Binder design against an ArsR/SmtB family transcription factor

A phenylalanine on one helix supplied the only aromatic ring in the site considered here, amid aliphatic side chains, small polar residues and a stretch of loop. The target was an ArsR/SmtB family transcription factor from Micrococcales, and the binder was a helical minibinder of 67 residues. Every structure and binding outcome below came from prediction, and nothing was measured.

Target sequence: MSAEELPIAQACIPTTVEAISIEAATEMSIVFKALTDPLRVRMLAAIASDSRGECCVCDLAELANVSQPTVSHHLRVLKDSGLVTSQRRATWVWYRLAPGREPTVSTLLTILNARPVPANARTSA

Starting binder: GLDEIYEAAAEALLSVEGMSPRVVRAFVRSQRRQAERAGSRSEAVRGLLRGMVEFLEAHARAERRRS

The predicted pose of the binder on its target:
């Protein structure tokens, strides 16, 4: 099942506790810290709800009614937490949910009462 | 609502290496009391996230000393 069940572990007093490592818990805290700011929650929700799955800095600045440098700072925090990635395309930087983080982001936005309007609740375009 | 969120937080914390169930229950109880003063669910949840950050950081420090 997992590497923790190696024969050497069975030769000692077996303790089969599958736990999140201290390192993983530290990564969790970085994610939680990124979402203690309501603007970062709104930006994450906007990225998660975008029909293309990504947003540029200018769109997020308009949505949040703040300057582009402020948005860039918050996006850096979200990126450093591992929740989003960025890609430069021509003159624009685009942000999207990090691959594999979509369920985590969905759960976090739900508990923060920041769930985006489901795509099926608006006209597809 | 909030009850399910605190139960999910407890479950997540209990999954962490070296975590004591008694300590987690005390933490969650404290967070529920603080939520009574929040002006909104979003504010209460953000408060919980801040509390979890502090809790996890303290736990990590304690575990490093034991190793």
């Amino acid at each position: 099942m997992s590497a923790e069940e190696l024969p050497i572990a069975q030769a000692c007093i077996p303790t089969t506790v599958e736990a999140i490592s201290i390192e993983a818990a530290t990564e969790m805290s970085i994610v939680f810290k990124a979402l203690t700011d309501p603007l970062r929650v709104r930006m994450l929700a906007a990225i998660a709800s975008d029909s293309r799955g990504e947003c540029c800095v200018c769109d997020l600045a308009e949505l949040a009614n703040v300057s582009q440098p402020t948005v860039s700072h918050h996006l850096r925090v979200l990126k450093d937490s591992g929740l989003v990635t960025s890609q430069r395309r021509a003159t624009w930087v685009w942000y999207r949910l990090a691959p594999g983080r979509e369920p985590t982001v969905s759960t976090l936005l739900t508990i923060l009462n920041a769930r985006p309007v489901p795509a099926n609740a608006r006209t597809s375009a | 609502g909030l009850d399910e969120i605190y139960e999910a937080a407890a479950e997540a914390l209990l999954s962490v290496e070296g975590m004591s169930p008694r300590v987690v229950r005390a933490f969650v109880r404290s967070q529920r009391r603080q939520a009574e003063r929040a002006g909104s669910r979003s504010e209460a949840v953000r408060g919980l996230l801040r509390g979890m950050v502090e809790f996890l950081e303290a736990h990590a420090r304690a575990e490093r000393r034991r190793s």

At the start, the binder's helix 3 lay across the target's S29, F32 and K33, its helix 1 reached the target's I111, and the loop after helix 1 ran beside the target's I20. Each mutant was built on, and compared with, the best design so far, called the baseline. Swapped residues always belong to the binder.

Mutant 1. The swap was A60→F, in helix 3, where the alanine had only grazed the target's I22 and T26. If the binder was edited this way, it was predicted to bind much less strongly. No reliable pose emerged, so there were no new contacts to inspect. The ring may have needed more room than the gap offered. The starting design remained the baseline.

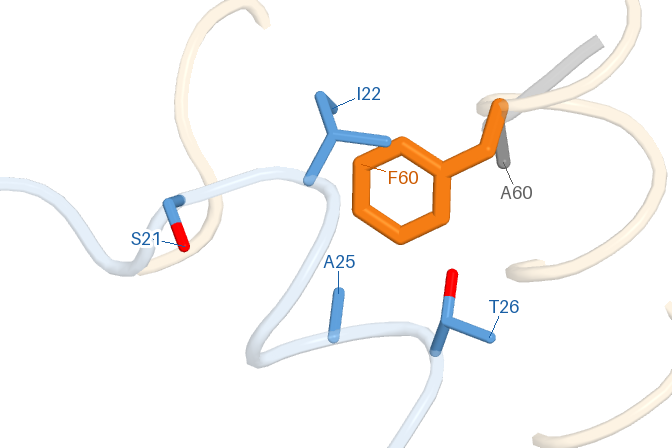
A60→F near the target's I22, A25 and T26, with the old side chain gray, the new one orange and target residues blue. The close-ups each come from a single predicted structure, whose polar contacts are dashed; some don't hold up in repeat predictions, and the text doesn't count them.

Mutant 2. E17→Y changed a loop residue that had rested on the target's I22 and made a backbone hydrogen bond with its I20. V53→R changed a helix 3 valine lying against the target's S29, F32 and K33. The pair greatly weakened predicted binding, left the pose uncertain and was dropped. Arginine may have been crowded there, or repelled by K33, but the tyrosine could also have been responsible.

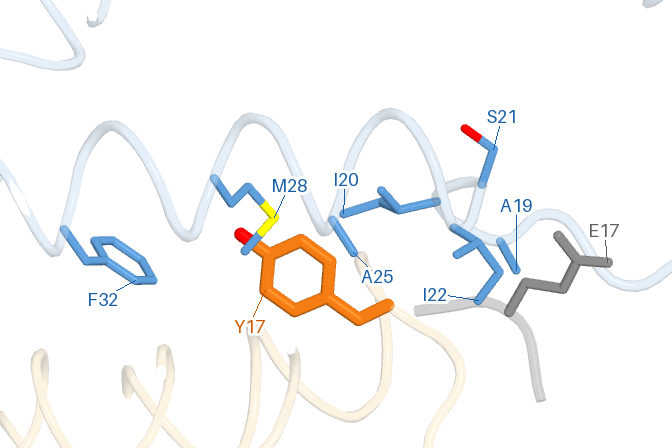
E17→Y beside the target's I20, S21 and I22.

Mutant 3. V16→I enlarged a loop residue touching the target's A25, and V45→K replaced a helix 3 contact with the target's I111 and L112. Within the binder, these changes sharply decreased predicted affinity, and neither was kept. The binder could not be placed with confidence. Burying a charge against greasy side chains is costly, which made lysine a plausible but unproven cause.

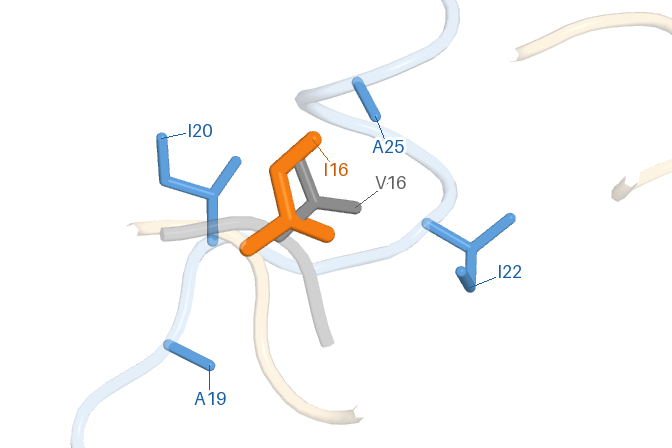
V16→I near the target's I20, I22 and A25.

Mutant 4. I5→S and A12→L both fell in helix 1, where I5 had leaned on the target's I111 and A12 had brushed its I20. With these swaps, the binder was expected to bind less strongly, so the baseline stood. S5 hydrogen-bonded to the backbone of I111, and L12 reached the target's M28, F32, L108 and I111. However, the pose shifted, parting binder S15 from target I20 and binder V16 from target A25. Those losses perhaps outweighed the gains.

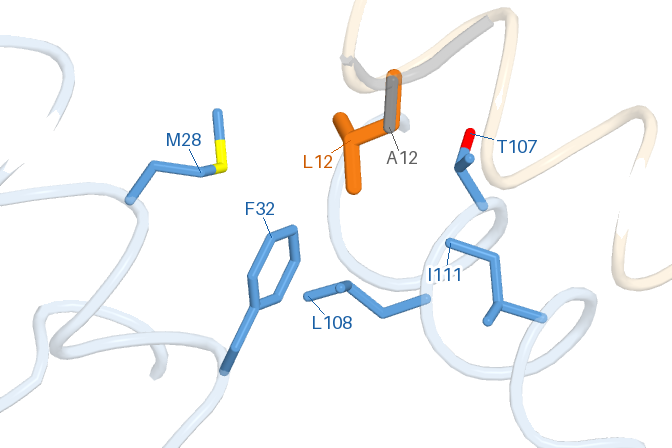
A12→L among the target's M28, F32, L108 and I111.

Mutant 5. A12→L, at the alanine skimming the target's I20, came with E17→P, at the loop glutamate that met the target's I20 and I22. Together they strengthened predicted binding and became the baseline. In a shifted pose, L12 nestled among the target's M28, F32, T107, L108 and I111, while P17 made a backbone hydrogen bond with its S21. Binder E57 also gained a hydrogen bond to target S29, although S15 again left I20. Leucine probably filled a hydrophobic hollow while proline steadied the loop, but neither was tested alone.

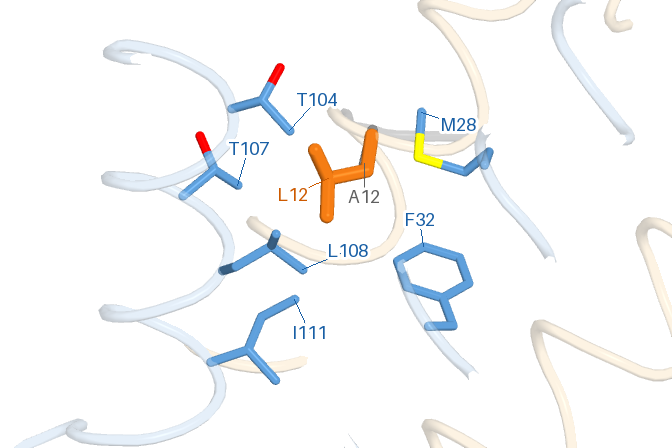
A12→L with the target's M28, F32, T107, L108 and I111.

Mutant 6. I5→F put a ring at the helix 1 contact with the target's I111. G18→R added a long side chain where the binder's loop had passed lightly over target residues V17 to I20. These changes greatly decreased computed affinity, gave no trustworthy pose and were discarded. Either could have added too much bulk, and the loop may have needed glycine's freedom to turn.

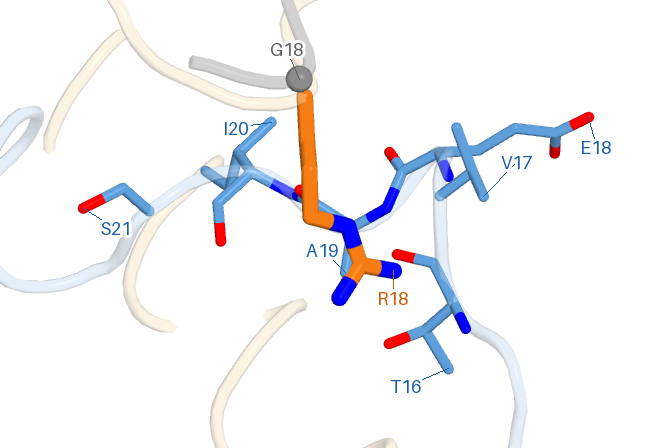
G18→R beside the target's V17, E18, A19 and I20.

Mutant 7. A9→N and L13→E made helix 1 more polar, at residues that had only just reached the target's I111 and F32, respectively. So edited, the binder was predicted to bind far less strongly, and the baseline was unchanged. With no dependable pose, the cause stayed open. Even light contacts may sit where polar groups would have to shed water without finding a partner.

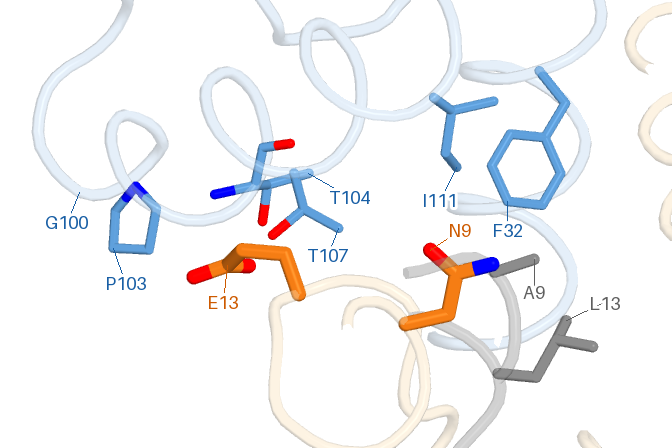
L13→E and A9→N near the target's F32, T107 and I111.

Mutant 8. L49→M and R64→Q lay in helix 3, where L49 had pressed on the target's F32 and L112, and R64 on its I22. The swaps substantially weakened modelled binding and were not carried forward. Both new residues kept the same partners, and binder M19 gained contact with target I20. The contacts therefore did not explain the loss.

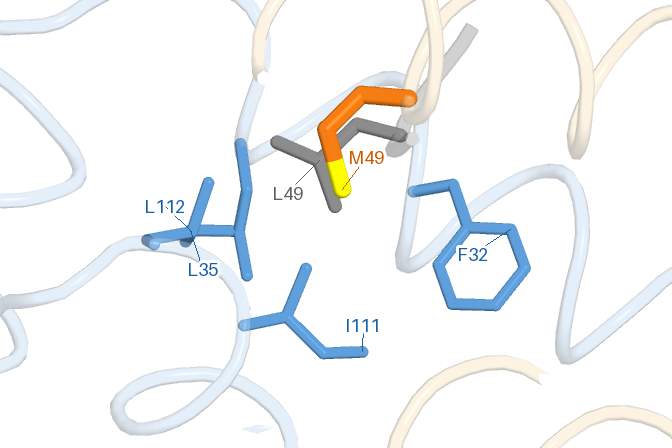
L49→M with the target's F32, L35 and L112.

Mutant 9. P17→V replaced the loop proline that lay against, and hydrogen-bonded to, the target's S21. A60→P altered the helix 3 alanine that skirted the target's I20, I22, A25 and T26. The changes steeply decreased predicted affinity, produced no convincing pose and were set aside. Proline lacks the backbone NH that a helix relies on, so it may have distorted helix 3, while valine may have loosened the loop.

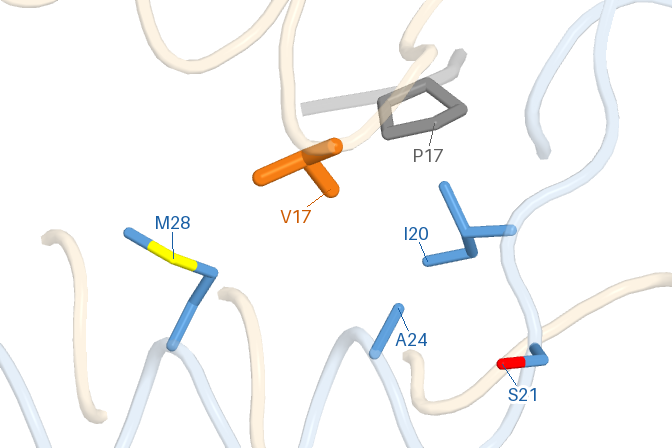
P17→V near the target's S21, A24 and M28.

Mutant 10. I5→P was a single swap at the helix 1 residue resting on the target's I111. If the binder carried it, it was expected to bind less strongly, and the baseline held. P5 still touched I111, so the contacts offered little explanation. Proline may have disturbed the early turns of the helix.

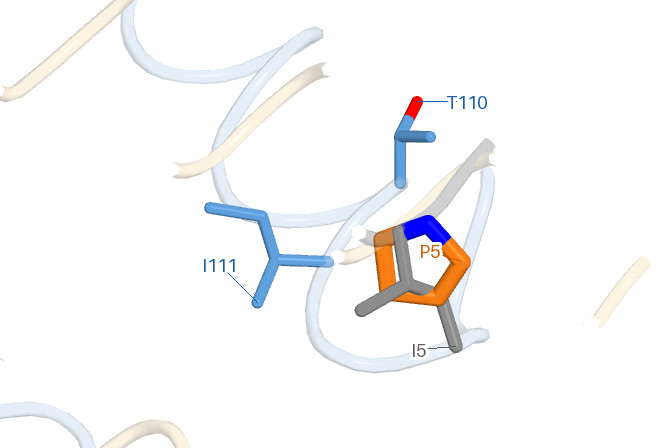
I5→P beside the target's T110 and I111.

Mutant 11. R64→N shortened the residue near the end of helix 3 that lay on the target's I22. The swap greatly weakened predicted binding and was rejected. N64 hardly reached I22. Binder P17 traded its packing on target S21 for A24, and binder L12 picked up target T104. Arginine's long stem may have covered I22 better, although the loss in mutant 8, where glutamine kept that contact, left room for a role for its charge.

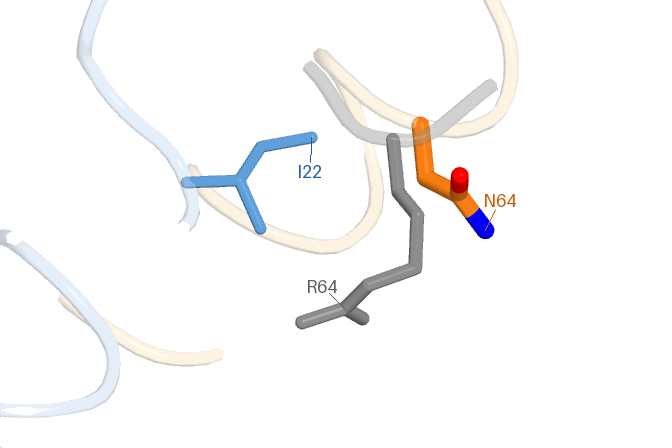
R64→N next to the target's I22.

Mutant 12. E57→A removed the helix 3 glutamate that formed a salt bridge with the target's K33 and a hydrogen bond with its S29. R64→Q changed the arginine on the target's I22. Within the binder, the pair decreased modelled affinity by a wide margin, so the baseline stayed. The pose was unresolved. Alanine could make neither of glutamate's polar interactions, but the swap at position 64 may have been just as costly.

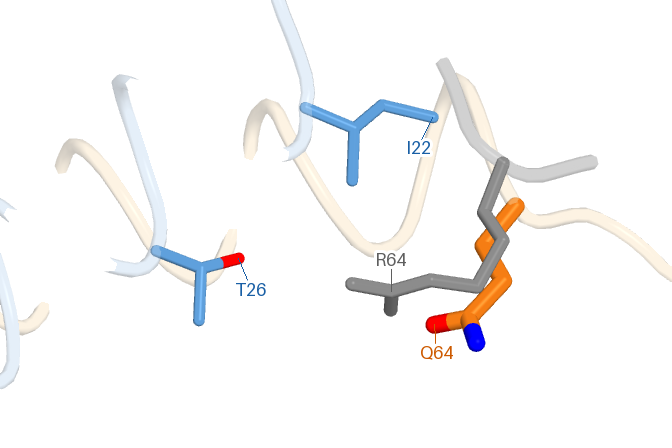
R64→Q near the target's I22 and T26.

Mutant 13. R64→W offered a large aromatic side chain in place of the arginine lying on the target's I22. With this swap, the binder was predicted to bind much less strongly, and the arginine was retained. W64 made only glancing contact with I22, though binder M19 reached target I20. Size and greasiness apparently could not replace a flexible, positively charged side chain.

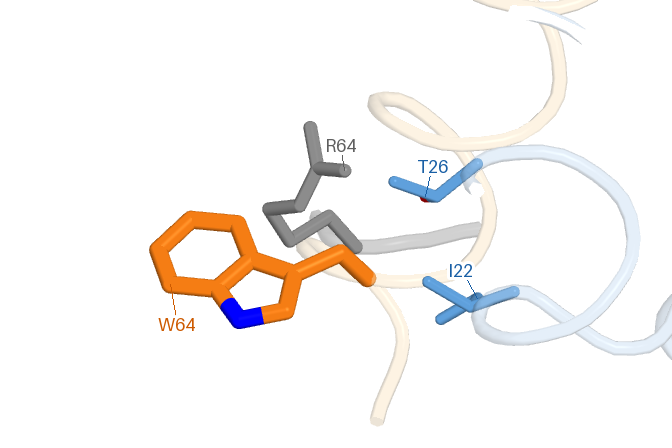
R64→W with the target's I22 and T26.

Mutant 14. E4→V changed a glutamate early in helix 1 that had touched the target's T110. The swap left predicted binding essentially unchanged and was not adopted. V4 scarcely met T110, which suggested that this contact at the rim of the site contributed little.

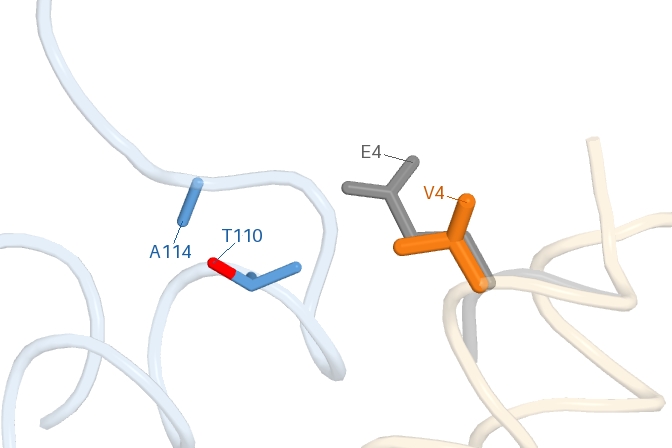
E4→V near the target's T110 and A114.

Mutant 15. V53→A trimmed the helix 3 residue that sat against the target's F32 and K33. Within the binder, this change increased predicted affinity, and the mutant became the baseline. A53 lay against the target's S29 and K33, and its backbone hydrogen-bonded to S29. Binder L13 now packed against target F32, and binder V45 against target I111. Alanine suits a helix better than branched valine, and its small size probably let the surfaces settle together. That reading also fitted the loss with arginine in mutant 2.

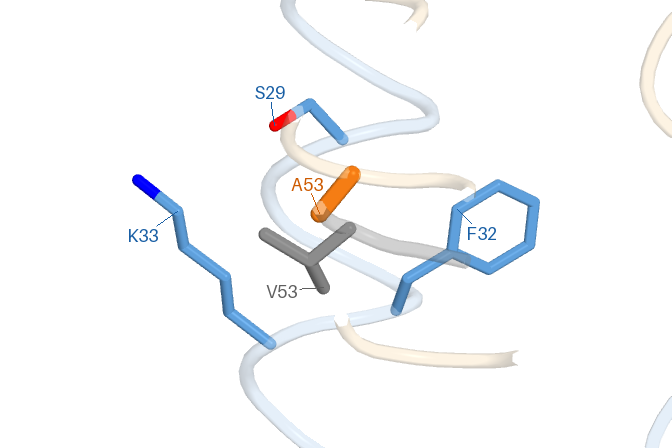
V53→A facing the target's S29, F32 and K33.

Mutant 16. I5→S and A8→G shrank neighbouring helix 1 residues that had both rested on the target's I111. If edited this way, the binder was expected to bind more strongly, and both swaps entered the baseline. S5 kept touching I111 and hydrogen-bonded to its backbone, while G8 only skimmed it. Binder E11 gained a hydrogen bond to target T107, and binder L49 moved from target L112 toward T36. Binder E4 and V45 lost their contacts with target T110 and I111, respectively. Smaller side chains may have let helix 1 approach more closely. S5 had made the same bond in mutant 4, which fared worse, so its value probably depended on the surrounding residues.

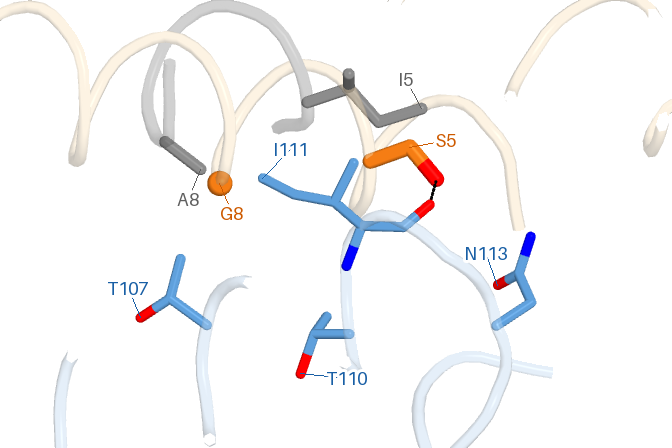
I5→S and A8→G beside the target's T107, T110 and I111.

Mutant 17. E57→V replaced the helix 3 glutamate bonded to the target's S29 and K33, and R66→N changed a residue near the binder's end with no lasting target contact. The swaps greatly weakened computed binding and were not kept. V57 lost both polar interactions, and N66 still found no partner. The hydrogen bonds from binder E11 to target T107 and from binder P17 to target S21 also disappeared. Losing the glutamate was the likelier cause, consistent with mutant 12, although it was never swapped alone.

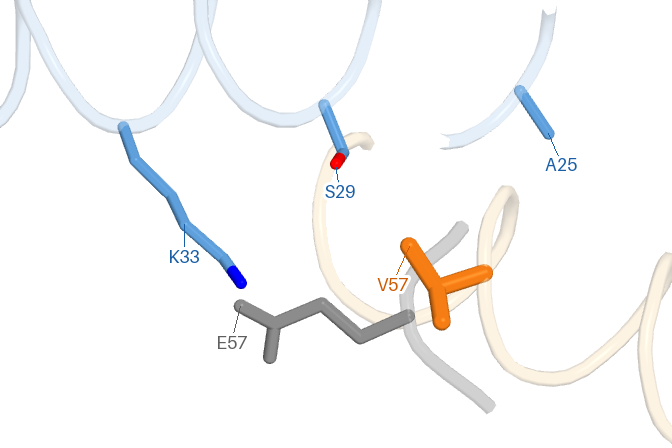
E57→V near the target's A25, S29 and K33.

The best design overall was mutant 16, which carried I5→S, A8→G, A12→L, E17→P and V53→A. It had a confidently modelled interface and was predicted to bind far more strongly than the starting design.

Final binder: GLDESYEGAAELLLSVPGMSPRVVRAFVRSQRRQAERAGSRSEAVRGLLRGMAEFLEAHARAERRRS

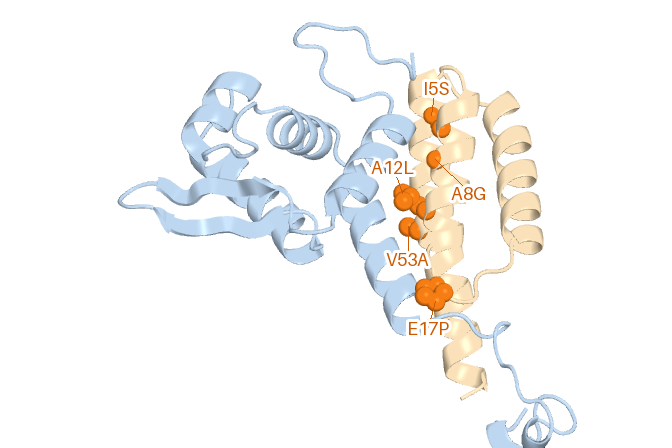
The whole final complex, with the target pale blue, the binder pale orange and side chains that differ from the start as orange spheres.

What this target wanted, according to the predictions, was hydrophobic cover around its F32. In the final model, binder L12, L49, M52, A53 and L56 surrounded that ring, L12 also reached target L108 and I111, and V45 covered target L112. The predictions favored small residues where the helices came close, most clearly alanine at binder position 53, and also serine at 5 together with glycine at 8.

Around this core, the favored design had glutamate at 57 for the target's S29 and K33, glutamate at 11 for its T107, and proline at 17 beside its S21, a swap that arrived together with L12. Arginine at 64, over the target's I22, outperformed every replacement tried, whereas position 4 tolerated valine.

The predictions argued against phenylalanine at 60, proline at 5 and replacing R64. Less certainly, because the swaps came in pairs, they disfavored charged residues at 13, 18, 45 and 53, proline at 60 and the loss of glutamate at 57.